Researcher: The target is bacterial V-type ATP synthase subunit F: MAVITDAETATGFRLAGVEVHEASDPQAALPHLRALVAADYGLVAVNESLLKGTEDEVSRLMRDRDLPIIIPFPAPQEHLESGEDYIARLVKEHIGFYVKLR

The starting design is a 91-residue minibinder: SKRKKKVLREFLEVLEKADSRTAVIGLVILKPFLKEVPEDLGLSPEKVEEAQQAIIEAMEELAEAGDFDSEEAKEAAARSKRAVEKALDSD

In silico complex, binder last:
Amino acid sequence: MAVITDAETATGFRLAGVEVHEASDPQAALPHLRALVAADYGLVAVNESLLKGTEDEVSRLMRDRDLPIIIPFPAPQEHLESGEDYIARLVKEHIGFYVKLR
Amino acid sequence: SKRKKKVLREFLEVLEKADSRTAVIGLVILKPFLKEVPEDLGLSPEKVEEAQQAIIEAMEELAEAGDFDSEEAKEAAARSKRAVEKALDSD
């Protein structure tokens, strides 16, 4: 598997032994995605902000292909979120809103 | 296919090695991945649902730990990995 994401998120994936390609905007991410599609990966995970405005190009790239499976994931909001706030938001978004009673 | 099973093994290794922040992101990615490839992994709908529930519980435990660098968070991540592995093991 490989990951295309921002520099902050990239560090944790690298330390876990994952191939990571950093990009700061969708136009910088697109060449990485093309290379990974050509390189026979099973999964490419992408910071969702790096796919904005390239959806048609990605669809053309993946025409006639089963792999890689491309999975977007949410990005932290740079100046509005701590790392802990980001993780709490990811959990809330994926399991619904919970009110802790205890 | 062998490629998709290799990806699943890679995910489980990431969950084992990652800090809690990266582990939560990994779980967020793994959840839809299992829905994309259940037949290729030999997973019944029931096993996919069990794995999905285990992923949700793992994310809840990691969020409740609060301090992702704490020993409690590290233990939650390890339990989460084992729970996901167990749910995916059809044998």

Where do they meet?

Modeller: On a largely hydrophobic site. Binder helix 1 lies by the target's Met1, Gly42 and Leu43, near acidic Asp40. Helix 2 crosses target strand residues Ile69, Ile71 and Phe73 and reaches Phe13 and Ile87, while helix 3 meets the target's Val91, His94 and Ile95. All structures and binding effects here come from prediction, not laboratory measurement. Each mutant alters the binder and is compared with the parent, the best design so far.

Researcher: In helix 2, Phe33 rests on the target's Ile69 and Ile71. Does F33L improve predicted binding?

Modeller: Yes, it improves. Leu33 keeps both partners and adds the target's Leu43, so a smaller aliphatic side chain may fit these strands better than a flat ring. Binder Lys4 also gains a salt bridge to target Asp66. This mutant becomes the parent.

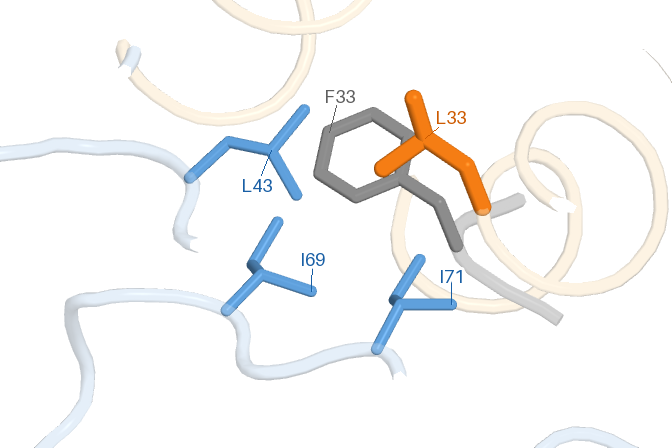
F33L beside target Leu43, Ile69 and Ile71, with the old side chain gray, the new one orange and target residues blue. Throughout, dashed lines are the polar contacts of just the one model drawn; some don't hold up in repeat predictions, and the text doesn't count them.

Researcher: Gln52, in helix 3, has no lasting contact with the target. Is Q52K predicted to be an improvement on the parent?

Modeller: Yes, an improvement, and it is carried forward. Lys52 makes no lasting contact either. Binder Arg21 picks up target Tyr86, but the contacts don't really explain the gain.

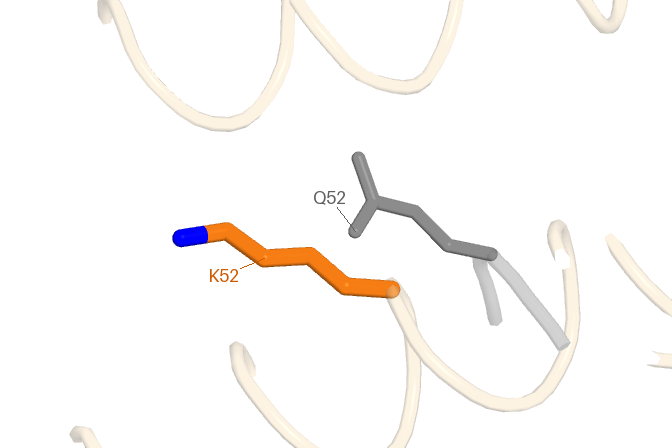
Q52K, with no target residue near enough to draw.

Researcher: Ile25, in helix 2, sits against the target's Phe13, Phe73 and Tyr86. What does I25V do to the strength of the complex?

Modeller: It weakens it greatly in the prediction. Val25 touches the same rings, but with one carbon fewer it probably fills the space between them less well.

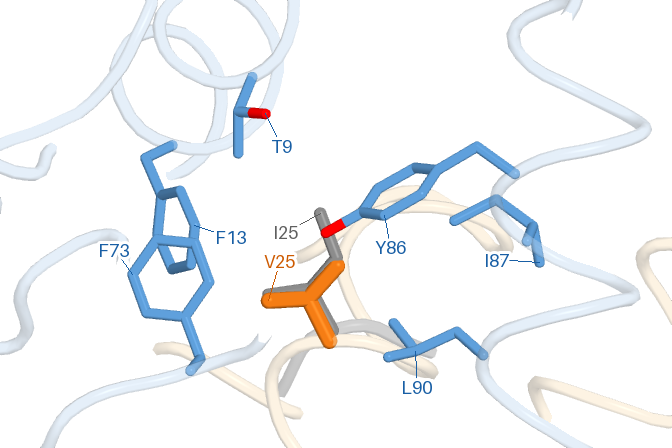
I25V among target Phe13, Phe73, Tyr86 and their neighbours.

Researcher: Glu60, in helix 3, only grazes the target's His94 and Ile95. Is modelled binding better with E60Q?

Modeller: No, it declines. Gln60 loses that light contact, and binder Arg21 leaves target Tyr86 and Ile87. The negative charge may help here, though the evidence is thin.

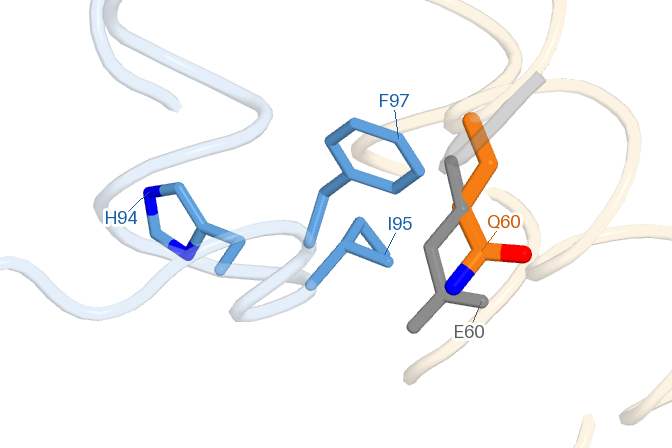
E60Q near target His94, Ile95 and Phe97.

Researcher: In the parent, Leu33 lies on the target's Leu43 and Ile69, while Lys35 has no regular target partner. Is L33M+K35W expected to beat it?

Modeller: No, it is a step backward. Met33 touches target Ile71 instead, and Trp35 finds no partner. Giving up leucine's fit is a plausible cause, but the two mutations can't be separated.

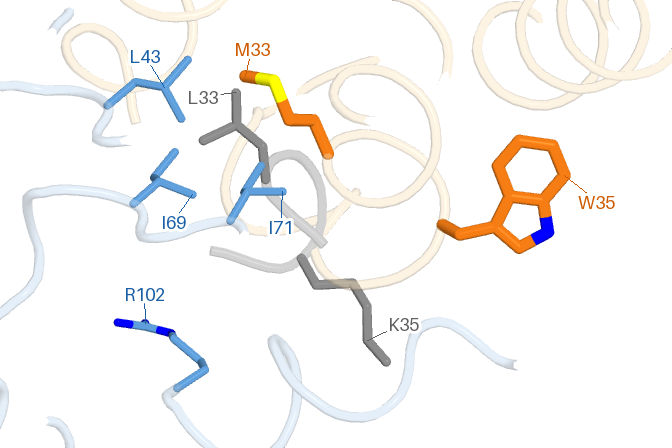
L33M+K35W with target Leu43, Ile69, Ile71 and Arg102.

Researcher: Met59, in helix 3, leans on the target's Val91 and His94. How does M59I affect the strength of the complex?

Modeller: The predicted complex is weaker. Ile59 keeps target Val91 but trades His94 for Ile95 and Tyr98. Methionine's flexible, unbranched chain may follow this target helix better.

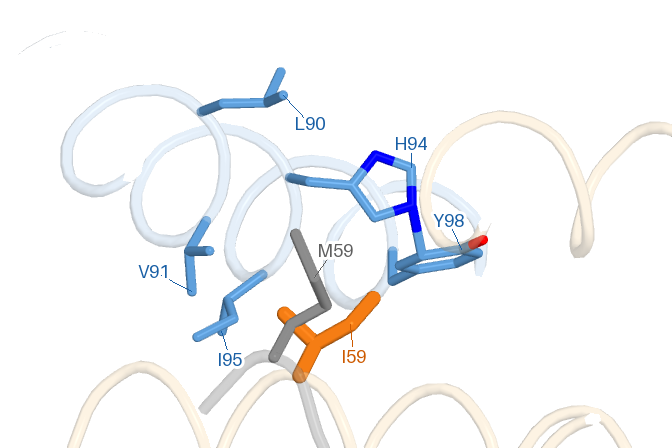
M59I facing target Val91, His94, Ile95 and Tyr98.

Researcher: Leu33 meets the target's Leu43 and Ile69, and Glu36 also meets Ile69. Does L33I+E36F improve computed binding?

Modeller: No, it falls sharply. Ile33 shifts to target Ile71, and Phe36 holds no stable contact. As with Met33, the grip on target Leu43 and Ile69 goes, which suggests that shape matters beyond hydrophobicity, though Phe36 could share the blame.

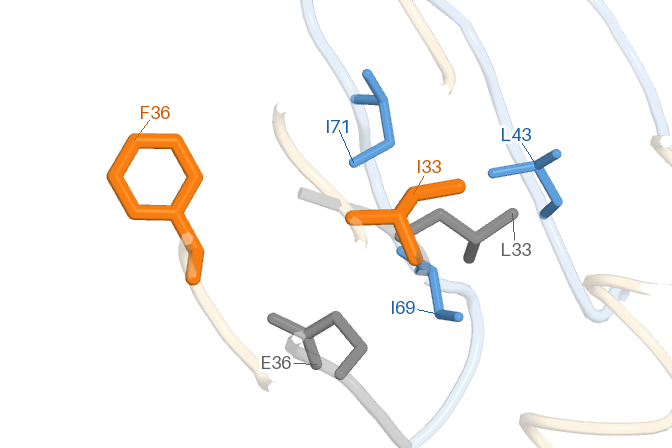
L33I+E36F beside target Leu43, Ile69 and Ile71.

Researcher: Arg3, in helix 1, forms a salt bridge and a backbone hydrogen bond with the target's Asp40 and rests on its Leu67. Ile56, in helix 3, brushes target His94. Is R3K+I56K a predicted improvement?

Modeller: No, it is roughly equal, so the parent stays. Lys3 keeps only target Leu67, and Lys56 sits near the like-charged target Arg102. Binder Ile55 gains target Tyr98, which might offset those apparent costs.

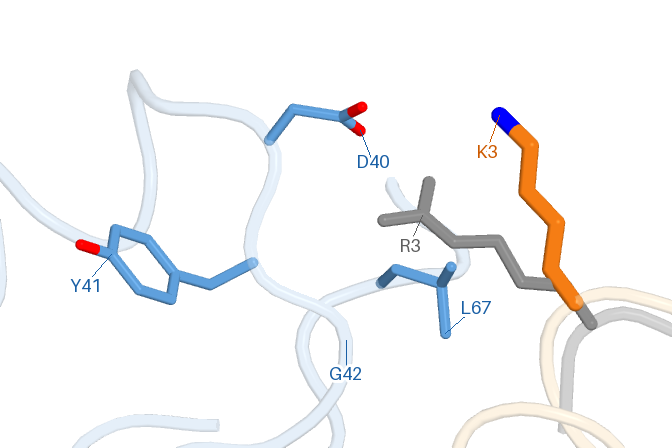
R3K near target Asp40, Tyr41, Gly42 and Leu67.

Researcher: With Arg3 on the target's Asp40 and Leu67, and Met59 on its Val91 and His94, what does R3H+M59D do to the complex?

Modeller: It is predicted to weaken it severely. His3 only skims target Leu67, and Asp59 hardly reaches target Val91. A salt bridge disappears and a charge faces a hydrophobic surface, and either could be costly.

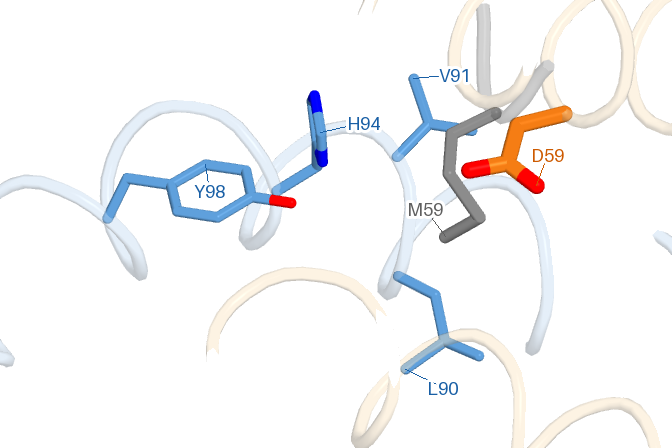
M59D facing target Leu90, Val91, His94 and Tyr98.

Researcher: Ser1, at the binder's tip, just brushes target Asp66, and Val7, in helix 1, nestles against target Gly42 and Leu43. Does S1H+V7H bind better in the model?

Modeller: No, far worse. His1 has no lasting partner, and His7 retains only target Gly42. Binder Arg3 loses its backbone hydrogen bond and Lys4 its salt bridge. A polar ring so close to the target backbone may displace helix 1, but neither mutation is tested alone.

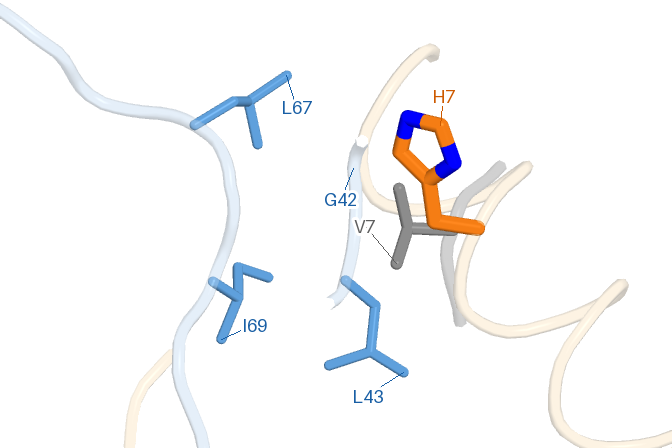
V7H beside target Gly42, Leu43, Leu67 and Ile69.

Researcher: Further along helix 1, Val14 touches the target's Met1 and Val18. Is V14I expected to improve on the parent?

Modeller: No, it is a step back. Ile14 keeps both partners, while binder Arg3 loses its hydrogen bond to target Asp40. Binder Arg21 gains a salt bridge to target Glu8 but leaves Tyr86. The extra carbon may nudge a helix that already fits closely.

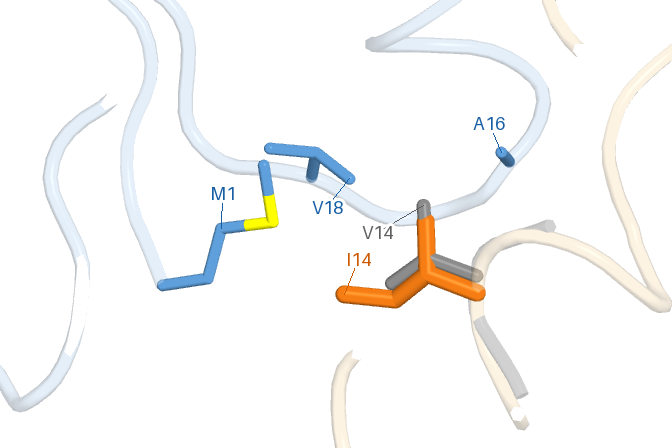
V14I with target Met1, Ala16 and Val18.

Researcher: Lys31, in helix 2, lies along the target's Tyr98. What is the effect of K31Y on the strength of the complex?

Modeller: It lowers the predicted strength. Tyr31 meets target Ile95 instead, while binder Met59 loses target His94 and binder Arg21 loses target Tyr86 and Ile87. The rigid ring may unsettle the fit along that target helix.

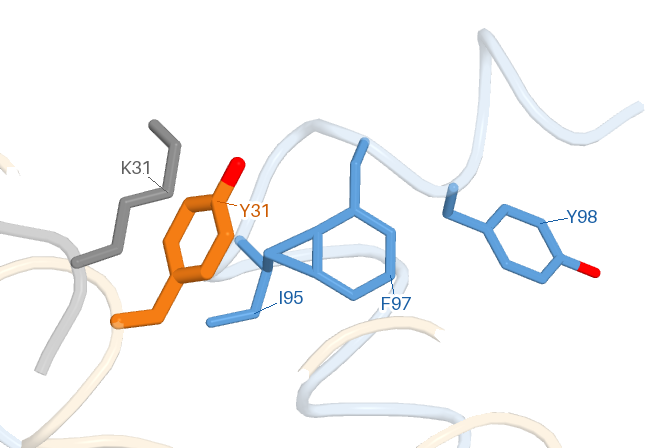
K31Y near target Ile95, Phe97 and Tyr98.

Researcher: Phe11, in helix 1, covers the target's Met1 and Leu43, and Arg21, in helix 2, lies on its Tyr86 and Ile87. Does F11Y+R21M improve predicted binding?

Modeller: No, it drops. Tyr11 keeps the same partners, and Met21 touches target Pro76, Gly83 and Tyr86 but not Ile87. Burying a hydroxyl or removing arginine's charge could each hurt, and this pair can't tell us which.

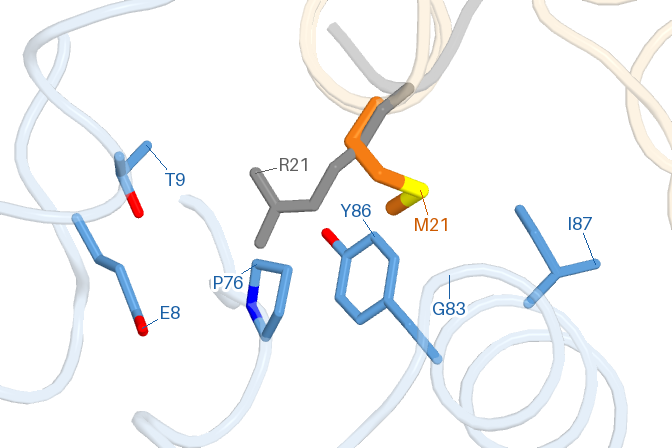
R21M among target Glu8, Pro76, Gly83, Tyr86 and Ile87.

Researcher: Glu36, in helix 2, rests against the target's Ile69. Does E36R come out ahead of the parent in the prediction?

Modeller: No, behind. Arg36 still touches target Ile69, so the contacts explain little. The reversed charge may be less comfortable near the binder's own lysines and arginines.

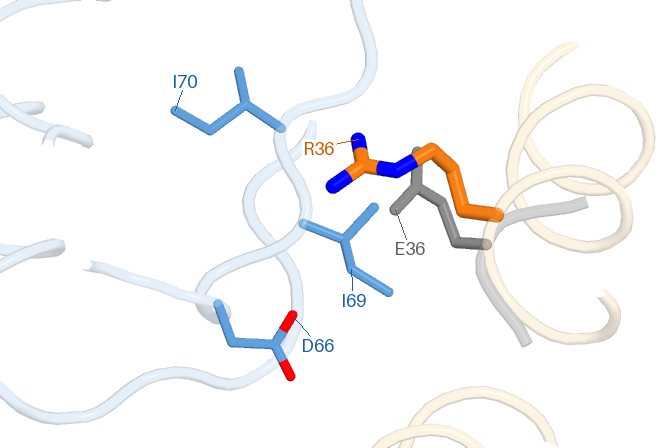
E36R beside target Asp66, Ile69 and Ile70.

Researcher: Return to Arg21, on the target's Tyr86 and Ile87. What does R21M alone do to the complex?

Modeller: It weakens the modelled complex, so the earlier pair's decline need not involve Tyr11. Met21 keeps only target Tyr86. It misses Ile87 in both mutants, suggesting that arginine's reach matters, perhaps along with its charge near target Glu8.

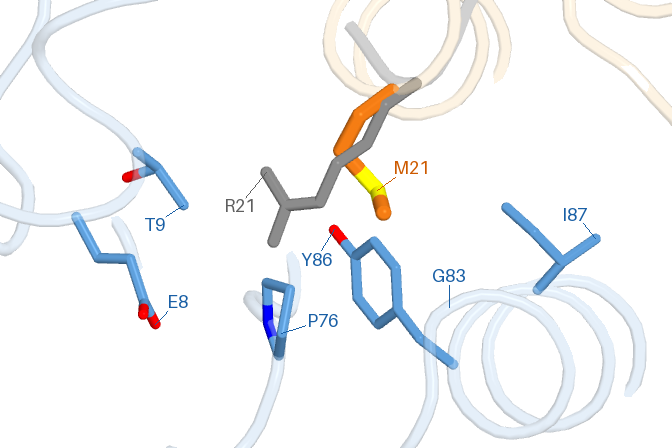
R21M alone, with target Glu8, Tyr86, Ile87 and their neighbours.

Researcher: Leu8, in helix 1, makes no consistent target contact. Is computed binding improved by L8M?

Modeller: No, it is reduced. Met8 also stays off the target, but binder Lys4 loses its salt bridge to target Asp66 and binder Met59 moves from target His94 to Ile95. The effect is presumably indirect, perhaps through the binder's own packing.

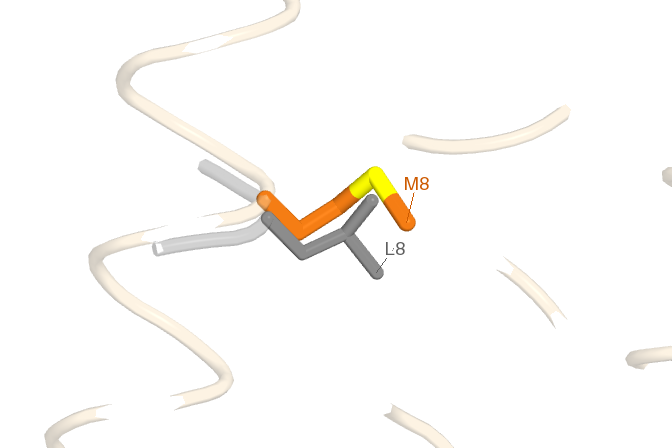
L8M, with no target residue close enough to show.

Researcher: Lys35 has no fixed target partner, and Glu36 touches target Ile69. Is K35L+E36Y predicted to outdo the parent?

Modeller: No, it falls short. Leu35 finds no partner, and Tyr36 merely keeps target Ile69. Binder Lys4 loses that same residue, and binder Arg3 loses its backbone hydrogen bond. The pair seems to add exposed hydrophobic surface with no new packing in return.

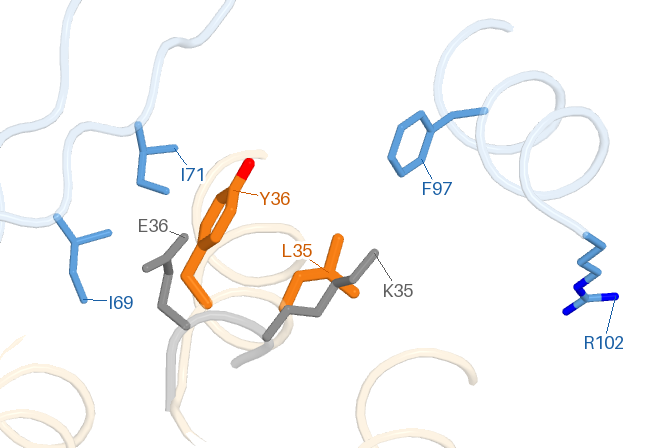
K35L+E36Y near target Ile69, Ile71, Phe97 and Arg102.

Researcher: Arg3 holds the target's Asp40 and Leu67, and Ile25 sits among its Phe13, Phe73 and Tyr86. How does R3K+I25H change the strength of the complex?

Modeller: The prediction is a weaker complex. Lys3 again loses target Asp40. His25 keeps the rings, adds target Thr9 and hydrogen-bonds to Tyr86. Since R3K appeared in a roughly neutral pair, I suspect the cost of burying histidine, though this mutant doesn't isolate it.

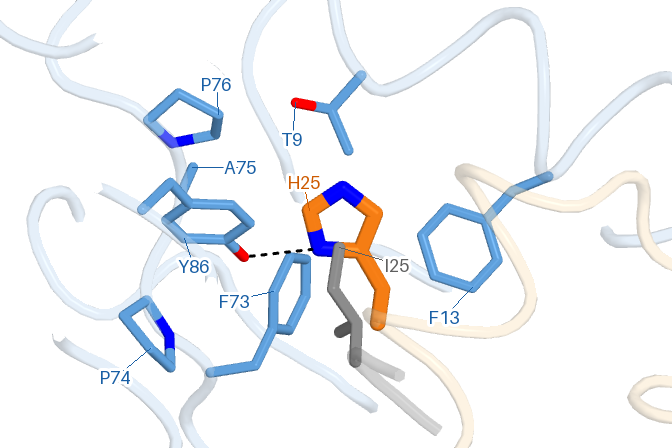
I25H among target Thr9, Phe13, Phe73 and Tyr86.

Researcher: Ile56 brushes the target's His94, and Asp67, in a binder loop, has no lasting target contact. Does I56D+D67P improve predicted binding?

Modeller: Yes, it improves, and both mutations are kept. Asp56 lightly touches target His94 and Ile95, and Pro67 grazes target Glu84. Aspartate may suit the region where Lys56 approached target Arg102, while proline may stiffen the loop and removes a negative charge near target Glu84. Neither can be credited alone.

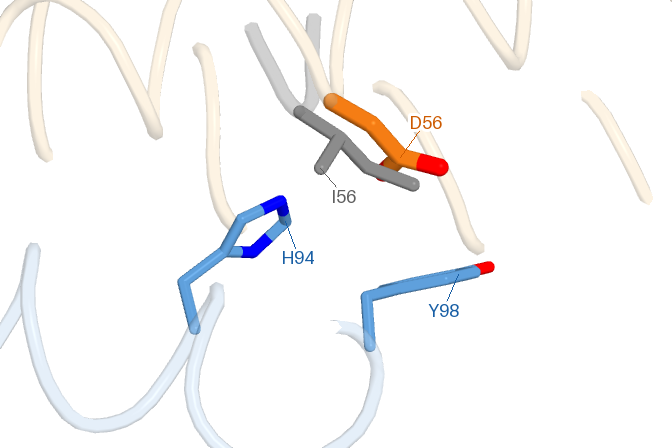
I56D near target His94 and Tyr98.

Researcher: Which design is best overall?

Modeller: The one carrying F33L+Q52K+I56D+D67P. It is predicted to bind far better than the start, with a confidently modelled interface.

Its sequence is: SKRKKKVLREFLEVLEKADSRTAVIGLVILKPLLKEVPEDLGLSPEKVEEAKQAIDEAMEELAEAGPFDSEEAKEAAARSKRAVEKALDSD

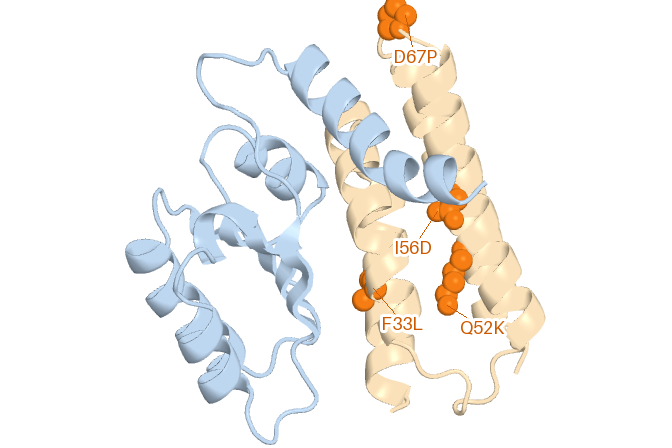
The final complex, with the target pale blue, the binder pale orange and side chains that differ from the start as orange spheres.

Researcher: So what does this target want from a binder?

Modeller: The predictions favor closely fitted hydrophobic side chains in the centre. In binder helix 2, that means isoleucine at 25 among the target's Phe13, Phe73 and Tyr86, and leucine at 33 on its Leu43, Ile69 and Ile71. Helix 1 offers compact valines at 7 and 14, with Phe11 over target Met1 and Leu43. Helix 3 offers flexible Met59 against target Val91 and His94.

Around the edge, they favor long charged side chains. Binder Arg3, Lys4 and Arg21 pair with target Asp40, Asp66 and Glu8 respectively, although Arg3 looks replaceable in one context. Binder Lys31, Glu36 and Glu60 each fare better than the alternatives tried. Lys52, and Asp56 together with Pro67, help with little or no direct contact.

The predictions argue against shrinking binder Ile25, enlarging Val14, placing polar groups in the hydrophobic centre, or swapping charged edge residues for hydrophobic ones. Even a one-carbon change that keeps every partner can cost predicted binding.